# Substitutions in a nanobody against a FluMu gp41 family protein

The target was a Mu-like prophage FluMu gp41 family protein. Its binding site was a largely helical surface, rich in nonpolar side chains.

Target sequence: MTDKTSANEKTVALDTPVVRGKTEITRITVRKPQSGALRGTRLQALMDMDVNAMITVLPRVTEPALTTQEINEMDPADLLSLSVEVITFLLPKSALSAFPTA

Starting nanobody: QVQLVESGGGMVQPGGSLRLSCAASGFTISKSYMHWVRRAPGKGPEWVSTIFPNIDAASYADSVEGRFTISRDNAKNTLYLQMNSLKPEDTALYYCAKEAGSDYYGWLYYWGQGTQVTVSS

Computed backbone of the complex, before any changes:
């Protein structure tokens, strides 16, 4: 897959580029969070899409790594897209752990 | 009391379509994460799709993305899974699930009894 490197990453195309001096960032890769990436936040806050929780986690799991200022100034639709991808990486284990026995 | 009842399963040929329903009671479906999970014969459970509370966002497993669509009808308090371009490997018992919050041990879920989907020629 030329556009997909692994099940542990997902690339998001931004509606509004993030500008760093001469560079325009139009695509951001979100990596599957490891437990250390969640340090300093609560899982429930991430599931609620709390912006403070996302500001804590996104810099640790984005390539290029986003700064807190960039996240604060980001198009809300793009922030939502990135947040959905972070949360999606957490869902499969959570849903499966409580699966009823047939 | 939270209750989830799946329906709409059946037998279909490869390439066919089915729409699964999950009738919910005891809570407002639009305010919860809602999931579809499947279990194929002789295999463990596989997450299929999630619809996010309060917004029009959904996530899918790679194996079903582009073929399956999760949705909800808030007036009927019912979750749906539209399954198109069905393959034999989609044969499974399909469950809907409601996220119930968290406690000391992690996430809590309510589950339906499941509805069988069989894809064979």
């Amino acid at each position: 897959m030329t556009d997909k490197t692994s099940a542990n990453e997902k690339t998001v195309a931004l509606d509004t580029p993030v500008v760093r001096g001469k560079t325009e960032i139009t695509r951001i890769t979100v990596r599957k969070p490891q437990s250390g990436a969640l340090r300093g936040t609560r899982l429930q806050a991430l599931m609620d899409m709390d912006v403070n929780a996302m500001i804590t986690v996104l810099p640790r799991v984005t390539e290029p790594a986003l700064t807190t200022q960039e996240i604060n100034e980001m198009d809300p639709a793009d922030l939502l897209s990135l947040s959905v991808e972070v949360i999606t990486f957490l869902l499969p284990k959570s849903a499966l752990s409580a699966f009823p026995t047939a | 009391q939270v209750q989830l009842v799946e329906s709409g399963g059946g037998m279909v040929q490869p390439g066919g379509s089915l729409r699964l329903s999950c009738a919910a009671s005891g809570f407002t479906i639009s305010k919860s994460y809602m999931h579809w999970v499947r279990r194929a014969p002789g295999k463990g459970p596989e997450w299929v799709s999630t619809i996010f509370p309060n917004i029009d966002a959904a996530s899918y497993a790679d194996s079903v993305e582009g073929r399956f669509t999760i949705s909800r009808d808030n007036a009927k308090n019912t979750l749906y899974l539209q399954m198109n371009s069905l393959k034999p490997e989609d044969t499974a018992l399909y469950y809907c699930a409601k996220e119930a919050g968290s406690d000391y041990y992690g996430w809590l879920y309510y589950w339906g009894q499941g509805t069988q989907v069989t894809v064979s020629s």

Numbering runs sequentially along each chain, without an antibody scheme. The site included target residues L43, Q44 and M47, a helical region from L80 to A98, and the loop residues M49, F99 and P100.

Every structure and change in binding described here was computed, and none was measured. Each mutant put two substitutions into the incumbent, the best binder so far.

## Y33->F and S59->I

Binder Y33, in CDR1, hydrogen-bonded to the backbone of target M47 and lay against M47 and I87. S59, in CDR2, hydrogen-bonded to target T88. When Y33->F and S59->I were modeled, the complex was greatly destabilized, and the starting design stayed the incumbent.

No reliable pose emerged. Each substitution removed a hydrogen-bonding hydroxyl, so either could have been responsible.

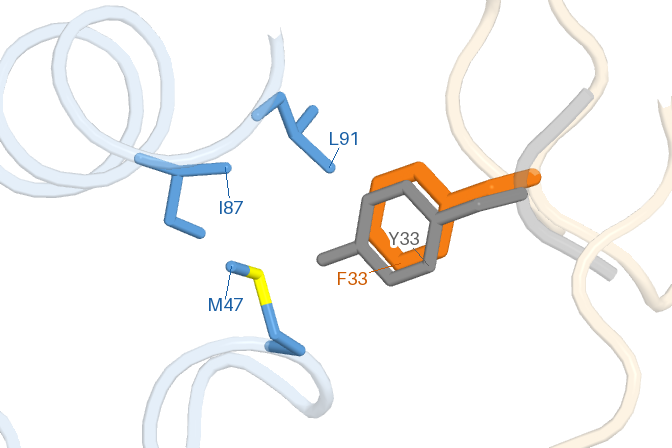
Y33->F with target M47, I87 and L91, showing the old side chain in gray, the new one in orange and target residues in blue. Only one of the repeated predictions is pictured each time, with dashes for its possible hydrogen bonds; the text counts only contacts that most of the models share.

## T50->E and Y109->L

T50, in CDR2, rested on target L91. Y109, in CDR3, hydrogen-bonded to target S94 and covered S94, A95 and A98. Bearing T50->E and Y109->L, the binder was predicted to bind far less strongly, and the pair was dropped.

The mutant could not be placed with confidence. A long, charged side chain beside a leucine may have been costly, as may the loss of the tyrosine.

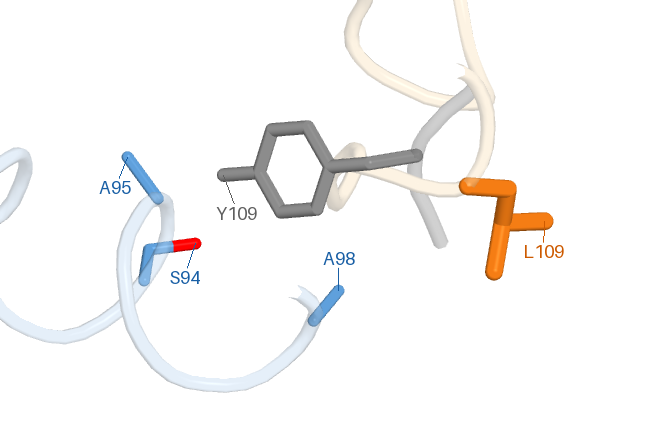
Y109->L, laid onto the incumbent's pose, with target S94, A95 and A98.

## F52->R and Y109->F

The ring of F52, in CDR2, sat against target M49, V84 and I87, while binder Y109 offered its hydroxyl to target S94. The computed verdict on F52->R with Y109->F was a large loss, and neither was kept.

The new interface was uncertain. Arginine probably suited the nonpolar patch poorly, although the missing hydroxyl at position 109 could also have mattered.

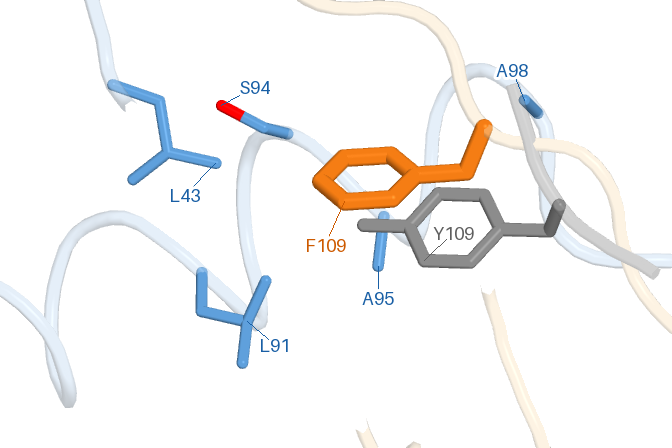
Y109->F with target L43, L91, S94, A95 and A98.

## I55->T and S59->D

In CDR2, I55 touched target M49 and S59 bonded to target T88. Carrying I55->T and S59->D, the binder was expected to bind far worse than the incumbent, which remained in place.

There was no trustworthy pose to inspect. Threonine offers less nonpolar surface than isoleucine, and aspartate is costly to remove from water; either might explain the result.

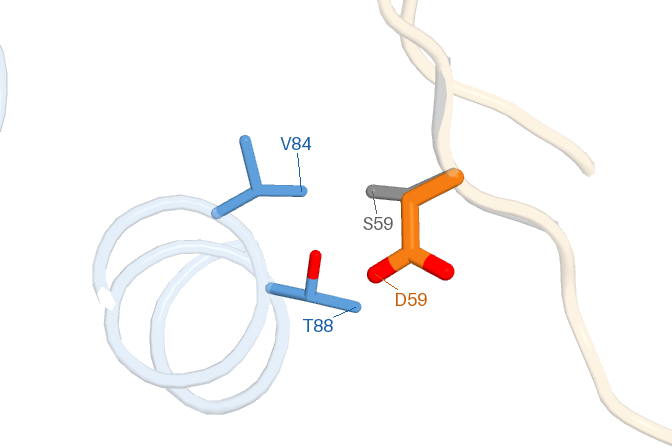
S59->D, laid onto the incumbent's pose, with target V84 and T88.

## F52->Y and I55->M

Binder F52 and I55 both met target M49, with F52 also reaching target V84 and I87. Modeling F52->Y with I55->M left the complex much less stable, and the mutant was set aside.

Although both substitutions were conservative, no dependable arrangement was found. Perhaps the patch could not accommodate an added hydroxyl, or flexible methionine replaced branched isoleucine poorly.

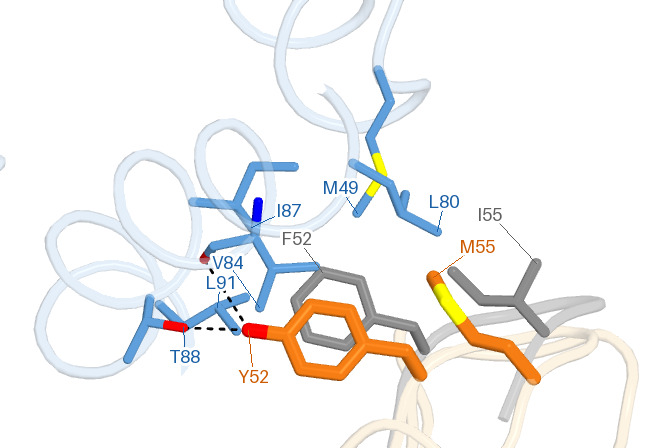
F52->Y and I55->M with target M49, L80, V84, I87, T88 and L91.

## E99->S and Y109->S

In CDR3, E99 only grazed target Q44, whereas Y109 engaged target S94, A95 and A98. Bearing E99->S and Y109->S, the binder had about the same predicted strength, and the incumbent stood.

Neither serine held a lasting contact, but the binder shifted and its L108 came against target F99. That contact, or removal of the glutamate's charge, may have offset the loss of the tyrosine.

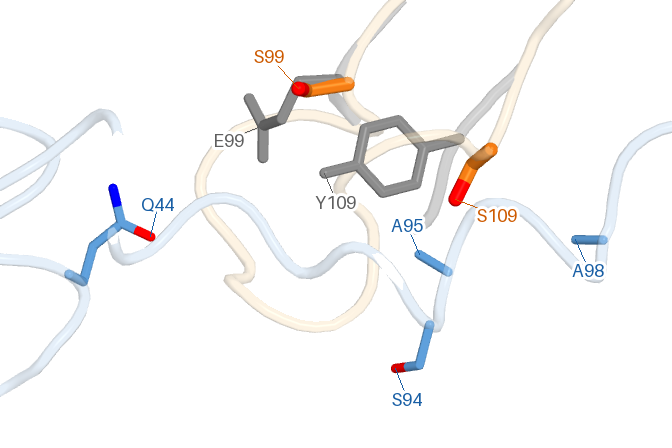
Y109->S and E99->S with target Q44, S94, A95 and A98.

## E99->H and L108->S

Binder E99 brushed target Q44, and L108, also in CDR3, had no consistent partner on the target. E99->H with L108->S was scored as a predicted gain, and this mutant became the incumbent.

H99 lightly touched target Q44 and M47, S108 made no lasting contact, and binder F52 now reached target L91. Replacing an acid with a mostly neutral ring may have helped the binder settle near M47, but neither substitution was tested alone.

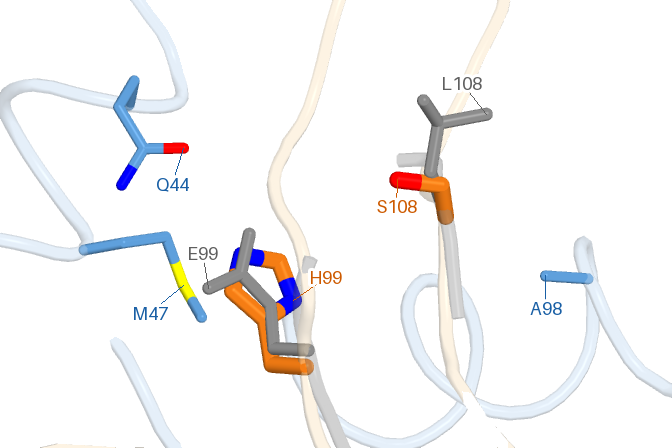
E99->H and L108->S with target Q44, M47 and A98.

## Y33->L and G101->N

Binder Y33 bonded to the backbone of target M47 and leaned on M47 and I87. G101, in CDR3, skimmed target Q44. Carrying Y33->L and G101->N, the binder was predicted to bind far worse than the incumbent, and both were discarded.

L33 still touched target M47 but lost the hydrogen bond and the I87 contact, and binder F52 lost target L91. N101 only skimmed Q44, as glycine had, making position 33 the likelier cause.

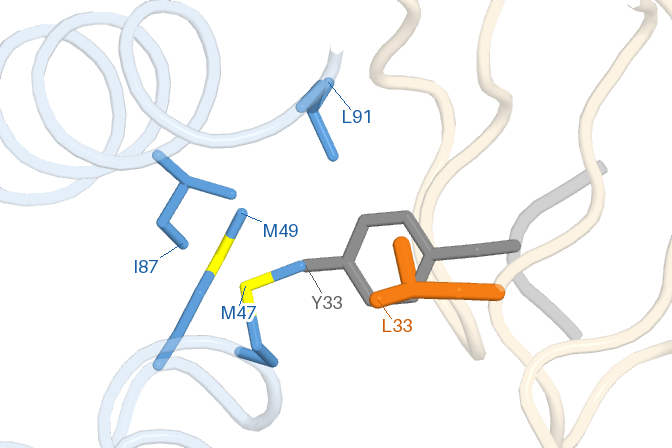
Y33->L with target M47, M49, I87 and L91.

## T50->D and S59->Y

In CDR2, T50 lay against target L91 and S59 hydrogen-bonded to target T88. When T50->D and S59->Y were modeled, the complex was stabilized, and both joined H99 and S108 in the incumbent.

Y59 spread over target V84 and T88 and hydrogen-bonded to target E85. D50 still touched target L91, which gained binder H35 as a partner and lost binder W47. Binder I55 drew away from target M49 and L80. Tyrosine's reach or the repacking may have helped; the contacts did not explain why aspartate would suit a leucine neighbor.

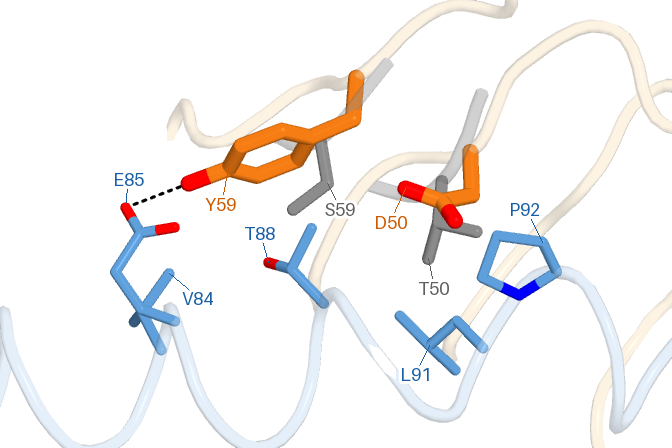
S59->Y and T50->D with target V84, E85, T88, L91 and P92.

## H99->A and S102->H

Binder H99 now rested on target M47. S102, in CDR3, touched target L43 and hydrogen-bonded with target Q44 through both backbone and side chain. Bearing H99->A and S102->H, the binder was expected to bind much less strongly, so the incumbent stayed.

Neither new residue kept a stable contact. Alanine was plausibly too short to reach M47, and histidine may have been too bulky for the serine's place.

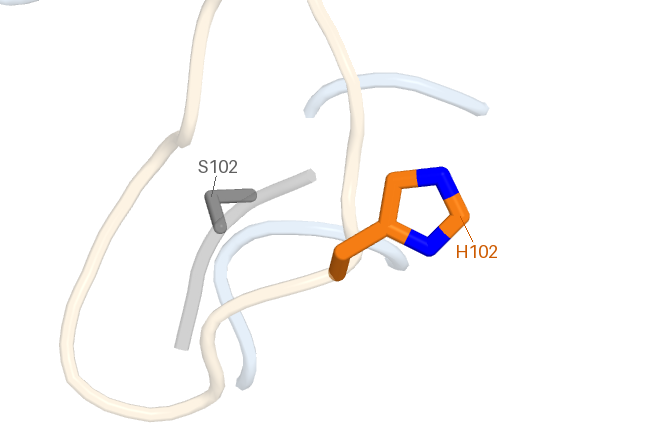
S102->H, with the old binder laid onto the new pose and no target residue near enough to draw.

## Y33->F and D50->E

Binder Y33 bonded to the target's M47 backbone and contacted M47, I87 and L91, the last shared with binder D50. For Y33->F with D50->E, the computed verdict was a heavy loss, and neither went forward.

No convincing pose was obtained. Both Y33->F and glutamate at position 50 had appeared in earlier large losses, so the missing hydroxyl and the longer acid both remained suspects.

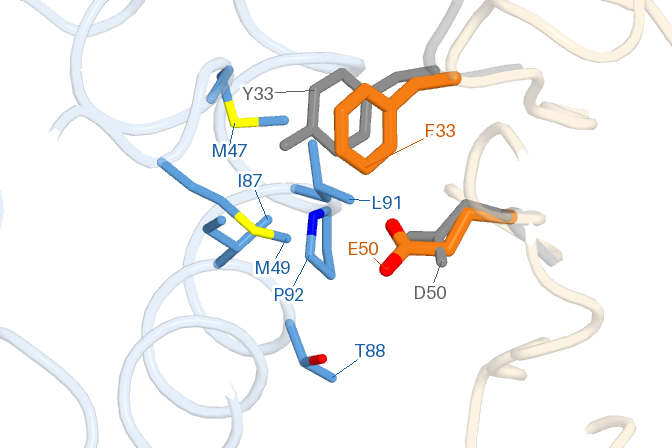
Y33->F and D50->E with target M47, M49, I87, T88, L91 and P92.

## Y59->S and S102->V

Binder Y59 contacted target V84, E85 and T88, while S102 touched target L43 and bonded to Q44. Carrying Y59->S and S102->V, the binder was predicted to bind better than the incumbent and replaced it.

The restored S59 scarcely reached target T88. V102 kept the backbone hydrogen bond to target Q44 and nestled against L43 and Q44. Valine's nonpolar branches may have outweighed the lost side-chain bonds, and the contacts of Y59 were apparently dispensable in this setting.

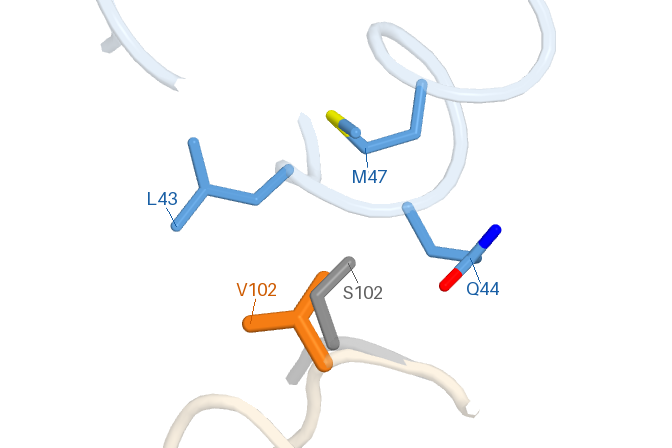
S102->V with target L43, Q44 and M47.

## F52->L and H99->D

Binder F52 spanned target M49, V84, I87 and L91, and binder H99 lay on target M47. When F52->L and H99->D were modeled, the complex was severely destabilized, and the pair was rejected.

The binder's placement was unresolved. Leucine may have covered the patch less fully than a flat ring, and aspartate restored a possibly unfavorable negative charge at position 99.

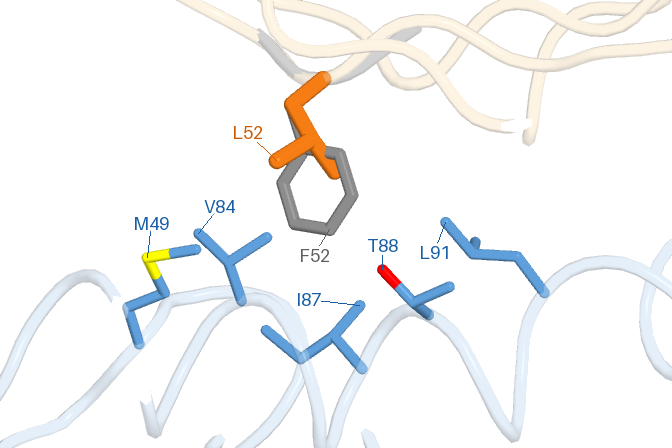
F52->L, laid onto the incumbent's pose, with target M49, V84, I87, T88 and L91.

## Y33->W and V102->R

Binder Y33 sat among target M47, I87 and L91, and V102 against target L43 and Q44. Bearing Y33->W and V102->R, the binder had far weaker predicted binding, leaving the incumbent unchanged.

No credible pose resulted. Both replacements were larger and could have crowded the interface, and tryptophan also lacked the hydroxyl that had reached the target backbone.

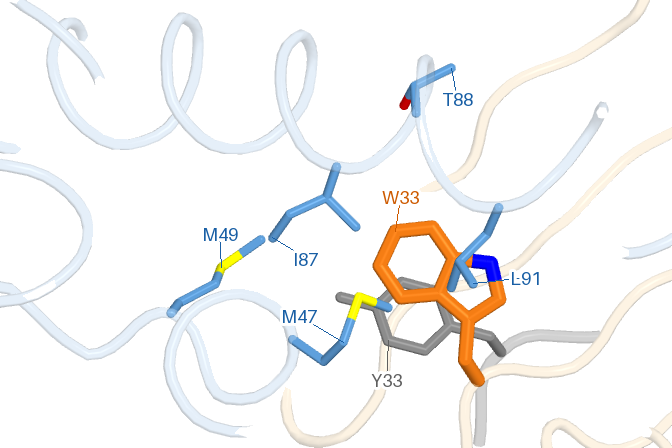
Y33->W with target M47, M49, I87, T88 and L91.

## H99->I and Y109->L

Binder H99 contacted target M47, while Y109 bonded to target S94 and lay along A95 and A98. Scoring H99->I with Y109->L returned a large predicted loss, and neither was retained.

The new contacts could not be assigned reliably. Nonpolar character alone seemed insufficient, perhaps because ring shape or a polar group mattered at one or both positions.

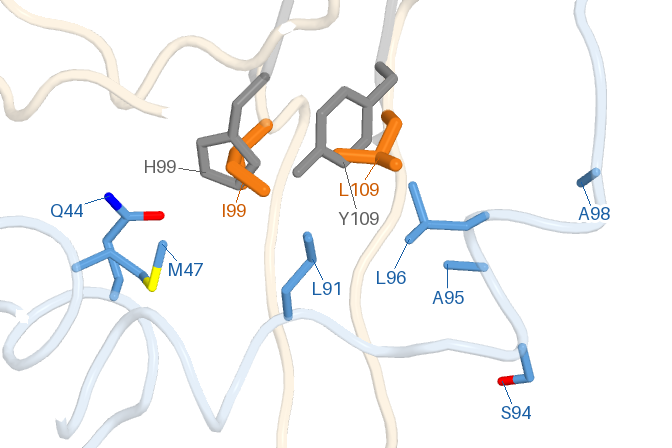
Y109->L and H99->I with target Q44, M47, L91, S94, A95, L96 and A98.

## F52->M and Y109->F

Binder F52 covered target M49, V84, I87 and L91, and Y109 hydrogen-bonded to target S94. Carrying F52->M and Y109->F, the binder was computed to bind far worse than the incumbent, which held its place.

The pose was again uncertain. Methionine gave up a rigid ring and phenylalanine gave up the hydroxyl facing S94, and either might have weakened the fit.

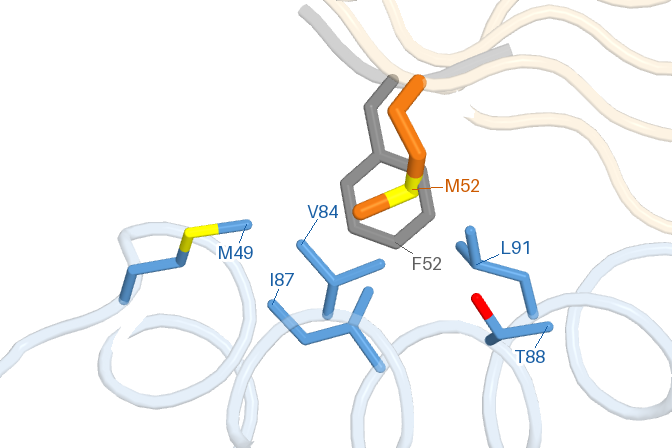
F52->M with target M49, V84, I87, T88 and L91.

## The final design and the target's preferences

The best design carried T50->D, E99->H, S102->V and L108->S, with position 59 back at serine. It was predicted to bind far better than the starting nanobody, through a confidently modeled interface.

Final nanobody: QVQLVESGGGMVQPGGSLRLSCAASGFTISKSYMHWVRRAPGKGPEWVSDIFPNIDAASYADSVEGRFTISRDNAKNTLYLQMNSLKPEDTALYYCAKHAGVDYYGWSYYWGQGTQVTVSS

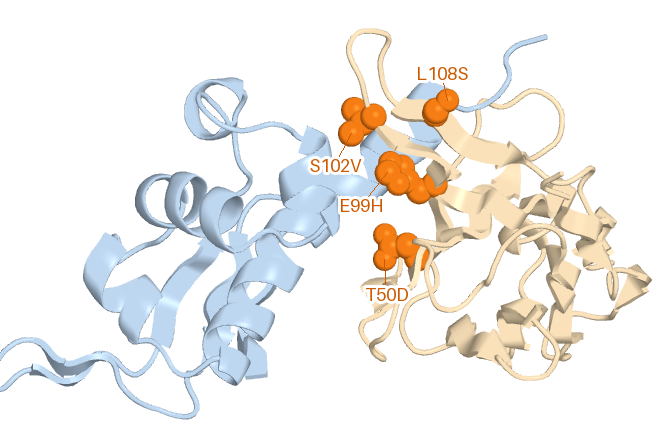
The whole final complex, with the target pale blue, the binder pale orange and side chains that differ from the start as orange spheres.

The predictions favored aromatic rings over the target's nonpolar patch: tyrosine at binder position 33, bonding to the backbone of target M47, and phenylalanine at 52, across target M49, V84, I87 and L91. The unvaried framework carried another part of the interface, with binder V37, R39, P45, Y95 and W111 surrounding target F99.

In CDR3 they favored histidine at 99 against target M47, and compact valine at 102 against target L43 and Q44. Tyrosine at 109 suited target S94, although serine was tolerated alongside E99->S in a shifted pose. Binder D50 and S108 arrived with partner substitutions, so their own worth remained unknown, and position 59 needed no large side chain.

The predictions argued against replacing binder Y33 or F52, even conservatively, and against glutamate at 50, histidine or arginine at 102, and leucine or phenylalanine at 109. Each of these cautions rested on paired substitutions, with the most consistent evidence at positions 33 and 52.